Side-chain replacements in a minibinder against a MalT-like TPR protein

The target is a MalT-like TPR region domain-containing protein from leotiomyceta.

Target sequence: MCQRALLGYEKACGPNHTSTLNVVDTFGLLYKFQGNLDEAEKMYQRALQGYEKALGLENVARYRPALVTIENLGDLFAAQERLGEAKEMYSRACTCFQALLGPSSDICQRLERRLASLDAT

Starting binder sequence: SRMAEFKYMLGKLHQFLGYELDNLKAAGKEKSRMYKKLKAIRDAIKAEYKKDDLTEDEMLDFIDEIIDALIDALA

In silico complex, binder last:
Amino acid sequence: MCQRALLGYEKACGPNHTSTLNVVDTFGLLYKFQGNLDEAEKMYQRALQGYEKALGLENVARYRPALVTIENLGDLFAAQERLGEAKEMYSRACTCFQALLGPSSDICQRLERRLASLDAT
Amino acid sequence: SRMAEFKYMLGKLHQFLGYELDNLKAAGKEKSRMYKKLKAIRDAIKAEYKKDDLTEDEMLDFIDEIIDALIDALA
Repeated sequence: MCQRALLGYEKACGPNHTSTLNVVDTFGLLYKFQGNLDEAEKMYQRALQGYEKALGLENVARYRPALVTIENLGDLFAAQERLGEAKEMYSRACTCFQALLGPSSDICQRLERRLASLDAT
Repeated sequence: SRMAEFKYMLGKLHQFLGYELDNLKAAGKEKSRMYKKLKAIRDAIKAEYKKDDLTEDEMLDFIDEIIDALIDALA
């Protein structure tokens, strides 16, 4: 079903174009809500790997949609009780958003709350 | 809660669609079929966000509708 939309984007822009990867991330979000966590992870990992391939690791750290994908992976891992992996994703996103937006930004405060929640085990 | 998770997801979808609509507008495609369909989806998400007391089935039905609409708009 989502493959038709992805195929259209891949043909028009290429499989690792940022527009294609935004669509991949969005289907990850939808699959996660449906409880299809394996497919959600496949989508998020594809999006992150695509961003890394298209932009390089340094530019991924400065590209907000890629950082949102990293946060989405954190949320997914937390939902599966994979807390070490969730913490790793949240910490990575938090460090990058702090550099981009400053530590007082809403996104950084949210990520810090999520990290604190994981430590309260 | 499941409702809080649903609203969080709707917020992220709304943000994604806003980004895509801005890109289409900047590309001069504001009158395109894709722009009109994505805008309708974003408007539907905004309306759904305002609802309270949704059941699990209602939330999942809305997500199925959005998936179908996105596939149609993006294909």

Every binding outcome here is computed from predicted structures, and nothing is measured.

1. Replacing Tyr19 with Leu in the binder's first helix leaves predicted binding about the same. The tyrosine only grazes target Asn22 and the leucine finds no lasting partner, so little seems to be at stake. The starting sequence remains the template, the best design so far, on which each replacement is made.

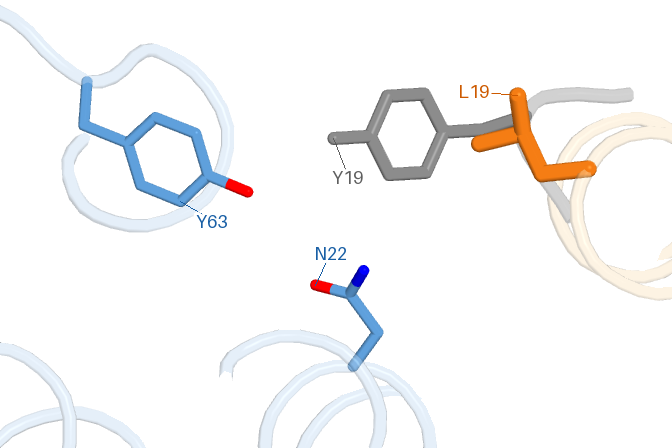
Tyr19 to Leu, with the old side chain in gray, the new one in orange, and target Asn22 and Tyr63 in blue. The close-ups each come from a single predicted structure, whose polar contacts are dashed; the discussion ignores those that don't recur across predictions.

2. Phe16 to Tyr, also in helix 1, is predicted to boost binding greatly. Phenylalanine simply rests against target Val23 and Thr26. Tyrosine lies across a wider patch and hydrogen-bonds to target Asp25, Thr69 and Asn72 and the backbone of Pro65 and Thr69, so its hydroxyl appears to satisfy a polar site. Nearby, binder Tyr8 gains hydrogen bonds to target Asp75 and Arg114, and binder Lys12 pairs with that same aspartate. This design becomes the template.

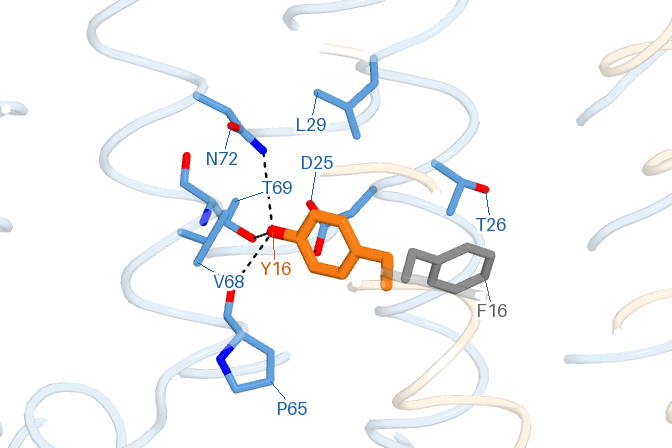
Phe16 to Tyr, among target residues including Asp25, Pro65, Thr69 and Asn72.

3. With Lys12 to Arg in helix 1, predicted binding is much weaker. Lysine forms salt bridges with target Glu71 and Asp75 and a hydrogen bond with Asn72. Arginine retains only the packing against target Leu29 and Val68. The charge is conserved, which suggests that the larger guanidinium group fits these partners poorly. Lys12 stays.

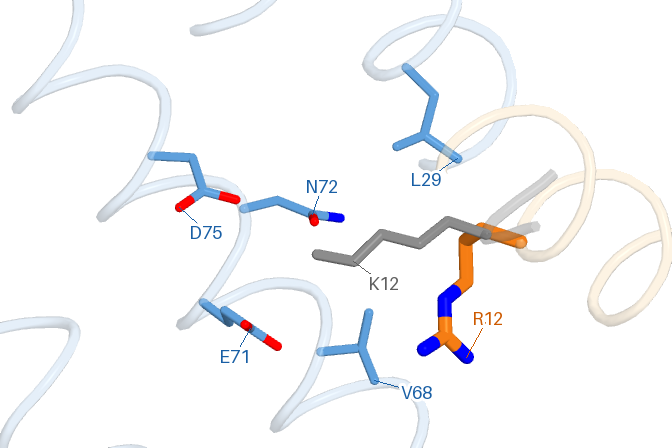
Lys12 to Arg, with target Leu29, Val68, Glu71, Asn72 and Asp75.

4. Met9 to Arg is predicted to diminish binding sharply. From helix 1, methionine covers target Leu29 and Phe33. Arginine still meets Phe33 but leaves Leu29 and brings its positive charge beside target Lys32. Repulsion and poorer hydrophobic packing are likely causes, and the template keeps Met9.

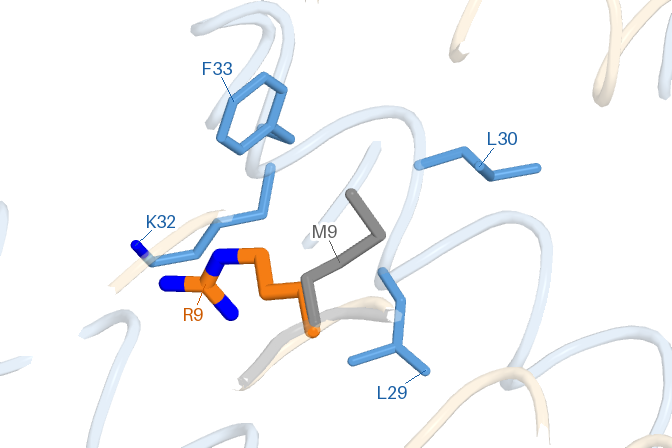
Met9 to Arg, beside target Leu29, Leu30, Lys32 and Phe33.

5. In helix 3, Ile67 to Asp makes predicted binding far weaker. Isoleucine sits against target Leu30, whereas aspartate only brushes target Met1 and Cys2. The binder shifts, and its Tyr8 and Lys12 lose hydrogen bonds. A carboxylate is probably costly to bury against this nonpolar surface, and the replacement is dropped.

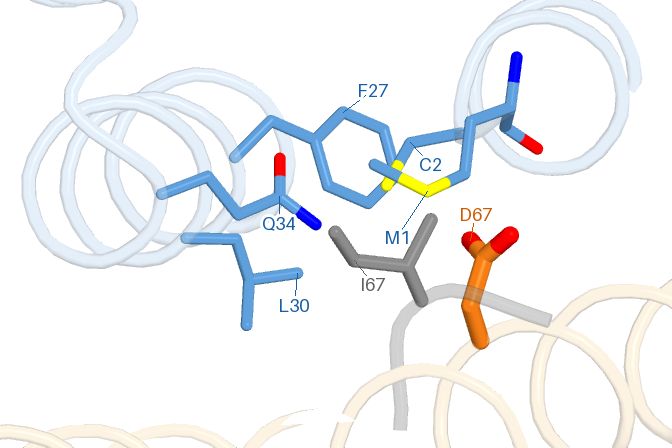
Ile67 to Asp, with target Met1, Cys2, Phe27, Leu30 and Gln34.

6. Phe6 to Asn together with Leu13 to Phe, both in helix 1, is predicted to diminish binding greatly. In the template, Phe6 touches target Phe33, and Leu13 covers target Thr26, Leu29 and Leu30. The new design cannot be placed reliably on the target, so contacts cannot show which replacement is responsible. Neither is kept.

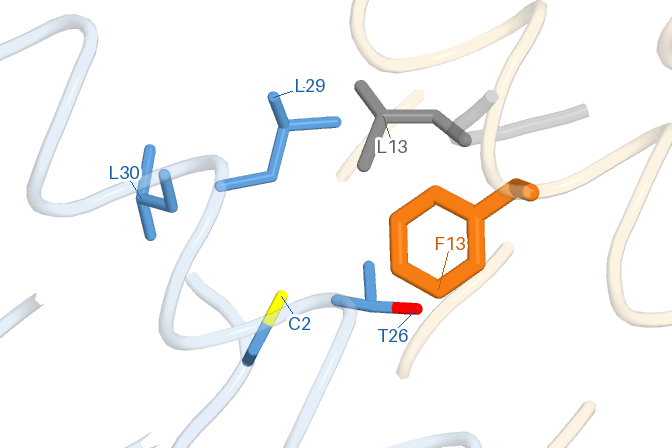
Leu13 to Phe, with target Cys2, Thr26, Leu29 and Leu30.

7. Predicted binding is much weaker after Leu70 to Pro. The leucine's contact with target Phe27 disappears and the binder settles differently, losing the hydrogen bonds from its Tyr8 to target Asp75 and Arg114 and the salt bridge from its Lys12 to target Glu71. Proline lacks a backbone amide hydrogen and may distort helix 3. Leu70 is retained.

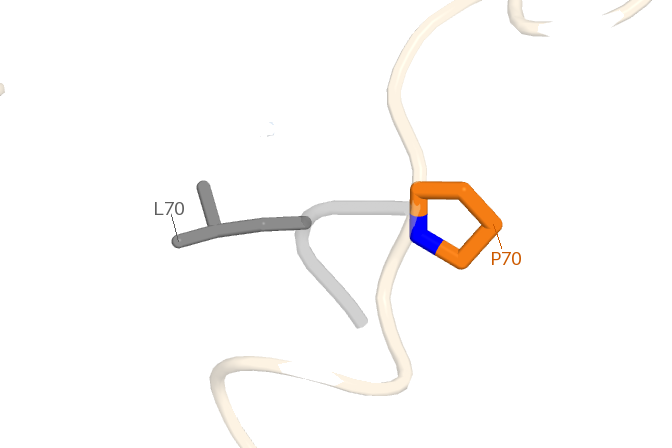
Leu70 to Pro, with the old binder superimposed on the new pose.

8. Arg2 to Val, at the start of helix 1, has little effect on predicted binding. Arginine leans on target Phe33 and hydrogen-bonds to its backbone, while valine scarcely reaches it. These contacts therefore seem dispensable. The template is unchanged.

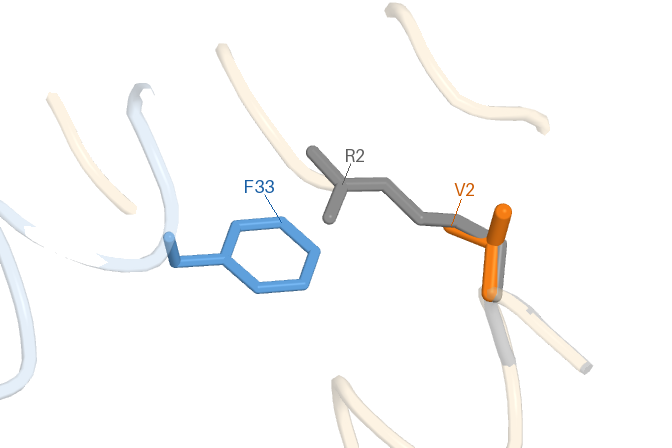
Arg2 to Val, near target Phe33.

9. Tyr16 to Lys leaves predicted binding about level with the template, which keeps its tyrosine. Lysine covers less surface, and binder Lys12 loses its salt bridge to target Asp75. However, the new side chain forms a salt bridge with target Asp25 and hydrogen-bonds to target Tyr51, Thr69 and the Pro65 backbone. The site apparently needs a hydrogen-bond donor more than a ring.

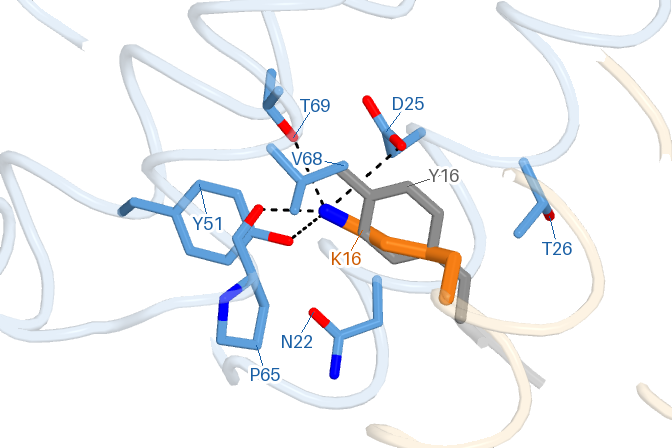
Tyr16 to Lys, among target residues including Asp25, Tyr51, Pro65 and Thr69.

10. Combining Tyr8 to Lys with Leu70 to Phe gives far weaker predicted binding, and both are set aside. From helix 1, tyrosine hydrogen-bonds to target Glu71, Asp75 and Arg114. Lysine gives up these bonds and places a like charge near that arginine. Binder Phe70 meets target Phe27 just as leucine does, so position 8 is the likelier cause, although it is not tested alone.

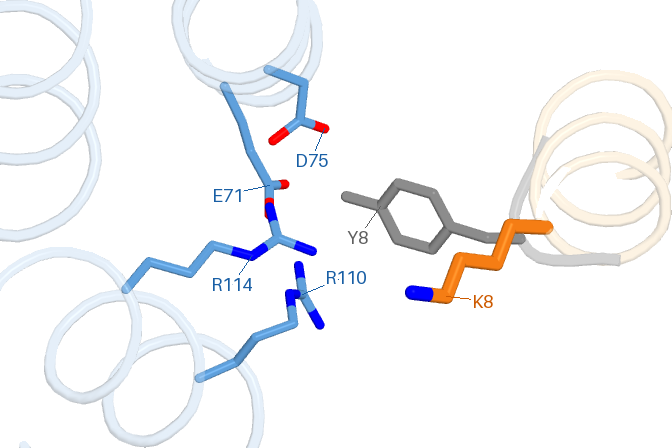
Tyr8 to Lys, with target Glu71, Asp75, Arg110 and Arg114.

11. Leu13 to Arg, paired with Ile63 to Val in helix 3, is predicted to diminish binding severely. Arginine leaves target Leu30, hydrogen-bonds to target Asn22 and Thr26, and forms a salt bridge with target Asp25, which loses its hydrogen bond to binder Tyr16. Valine keeps target Leu30 and Phe33 but no longer reaches Gln34. The arginine may be competing with a useful existing interaction, though this design cannot separate the two effects. The template stands.

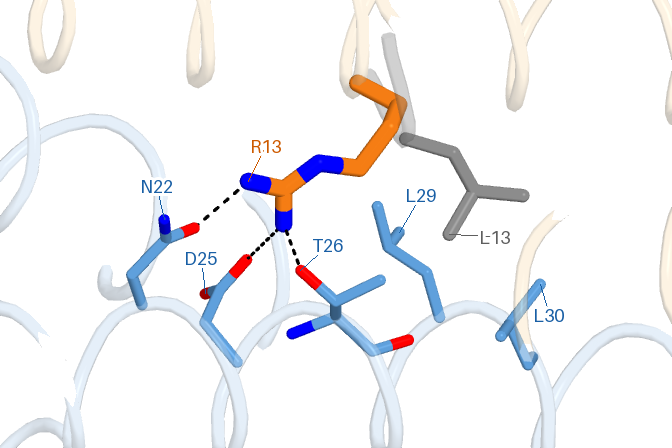
Leu13 to Arg, with target Asn22, Asp25, Thr26, Leu29 and Leu30.

12. With Leu13 to Phe and Ile71 to Val, predicted binding is essentially unchanged, and neither is adopted. Phenylalanine preserves the packing against target Thr26, Leu29 and Leu30. In helix 3, the shorter valine holds target Ala5 but loses Met1 and Phe27. Tolerance of binder Phe13 here points to Phe6 to Asn as the more probable problem in design 6.

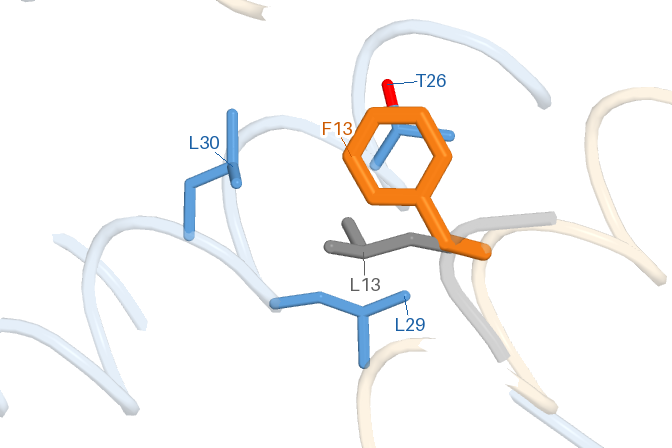
Leu13 to Phe, beside target Thr26, Leu29 and Leu30.

13. Tyr16 to Gln is predicted to boost binding, and this design becomes the template. Glutamine retains hydrogen bonds to target Asp25 and the Pro65 backbone while giving up those to Thr69 and Asn72. Binder Tyr19 now meets target Arg64, and binder Leu74 meets target Leu6. Tyrosine, lysine and glutamine all engage Asp25 and Pro65, suggesting that these are the key partners, but the contacts do not clearly explain glutamine's advantage.

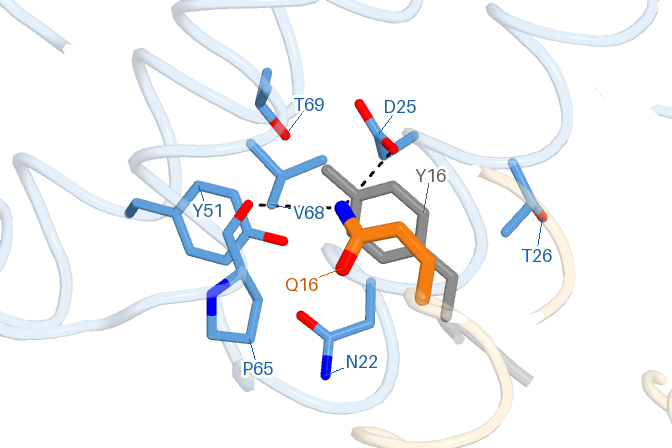
Tyr16 to Gln, among target residues including Asp25, Pro65, Val68 and Thr69.

14. Ile71 to Gln hardly alters predicted binding. Isoleucine touches target Met1, Cys2, Ala5 and Phe27, while glutamine keeps only Phe27, and binder Glu5 loses its salt bridge to target Lys32. As in design 12, broad packing from position 71 appears unnecessary. The template retains isoleucine.

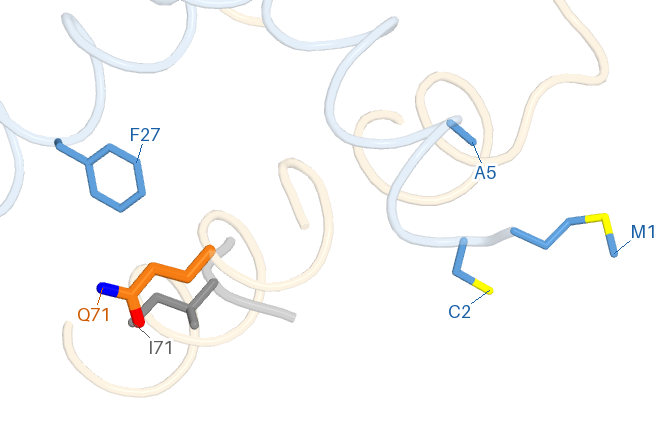
Ile71 to Gln, with target Met1, Cys2, Ala5 and Phe27.

15. Predicted binding is far weaker for the design carrying Lys12 to Trp and Ile63 to Tyr. In the template, Lys12 bonds to target Glu71 and Asn72, and Ile63 fits against target Leu30, Phe33 and Gln34. No dependable arrangement of the new complex emerges. Either bulky ring might crowd the interface, but there are no contacts to confirm this. Both replacements are discarded.

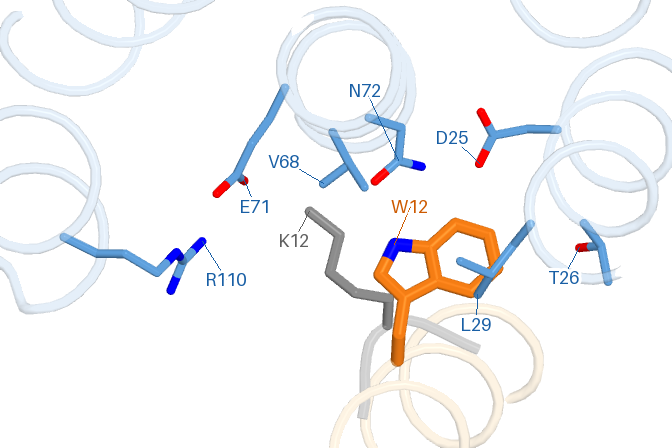
Lys12 to Trp, among target residues including Leu29, Glu71, Asn72 and Arg110.

16. Arg2 to Asp with Leu70 to Tyr leaves predicted binding much as it is. Aspartate has no stable partner, and target Phe33 loses contact with binder positions 2, 5 and 6. Tyrosine extends the leucine's packing from target Phe27 to Thr26 and Leu30. The losses and gains may cancel, or both may be small. The template does not change.

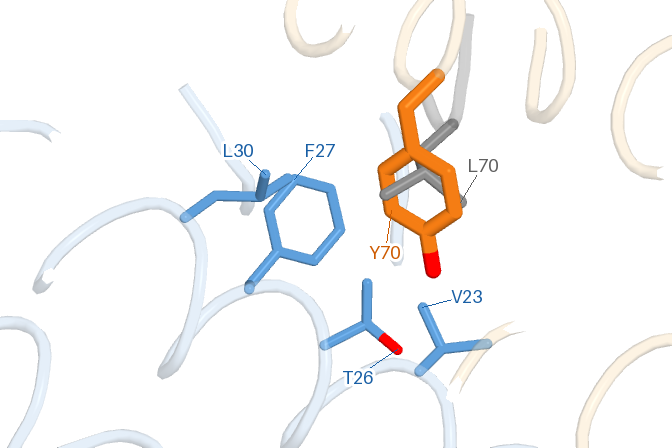
Leu70 to Tyr, with target Val23, Thr26, Phe27 and Leu30.

17. When Leu13 to Ala accompanies Ile63 to Val, predicted binding is stronger, and both are kept. Alanine gives up target Leu30 and only skims Thr26 and Leu29, while valine preserves the packing against target Leu30, Phe33 and Gln34. Binder Met9 now reaches target Leu30 as well. Smaller side chains may let the helices seat more comfortably, although neither replacement can be credited alone. Val63 also appears in design 11, on an earlier template, which adds to the suspicion against Arg13 there.

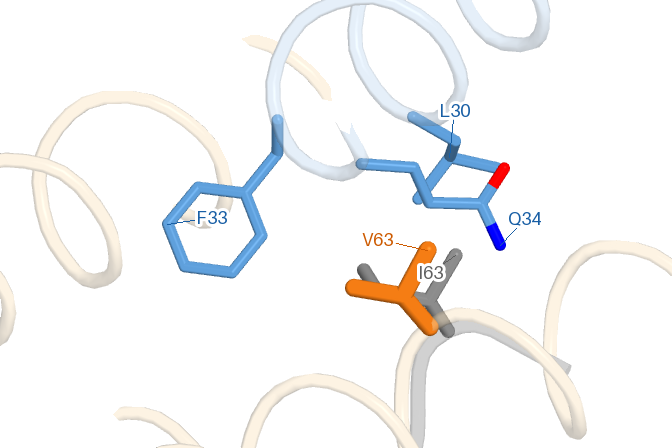
Ile63 to Val, beside target Leu30, Phe33 and Gln34.

Design 17 is the best of the series, with predicted binding far stronger than that of the starting sequence and a confidently modelled interface. It differs from the start by Phe16 to Gln, Leu13 to Ala and Ile63 to Val.

Final binder sequence: SRMAEFKYMLGKAHQQLGYELDNLKAAGKEKSRMYKKLKAIRDAIKAEYKKDDLTEDEMLDFVDEIIDALIDALA

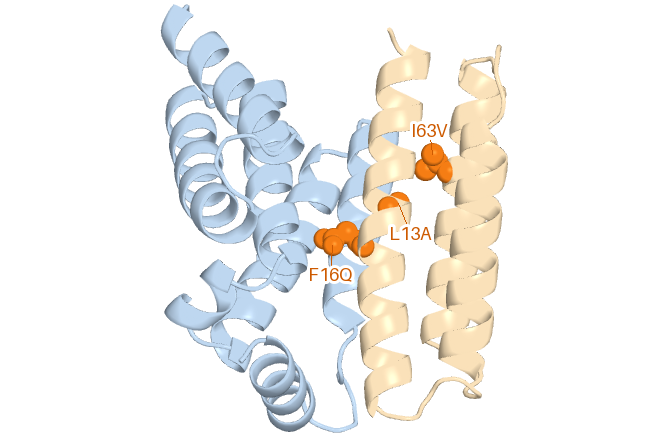
The final complex, with the target in pale blue, the binder in pale orange, and side chains that differ from the start as orange spheres.

The predictions favor a binder that serves both a polar and a hydrophobic patch on this target. On the polar side, binder position 16 calls for a hydrogen-bond donor that reaches target Asp25 and the Pro65 backbone, with glutamine the best of those tried. Tyrosine is favored at position 8, facing target Asp75 and Arg114, and lysine at position 12, facing target Glu71 and Asn72.

On the hydrophobic side, binder Met9, Ile67 and Leu70, probably helped by Phe6, cover target Phe27, Leu29, Leu30 and Phe33. Small nonpolar side chains are favored as a pair at binder positions 13 and 63, while positions 2 and 71 tolerate variation. The predictions disfavor charged residues at positions 9 and 67, arginine at 12 and proline at 70. Less certainly, since the evidence comes from paired replacements, they also disfavor asparagine at 6, positive charge at 8 or 13, and bulky rings at 12 and 63 together.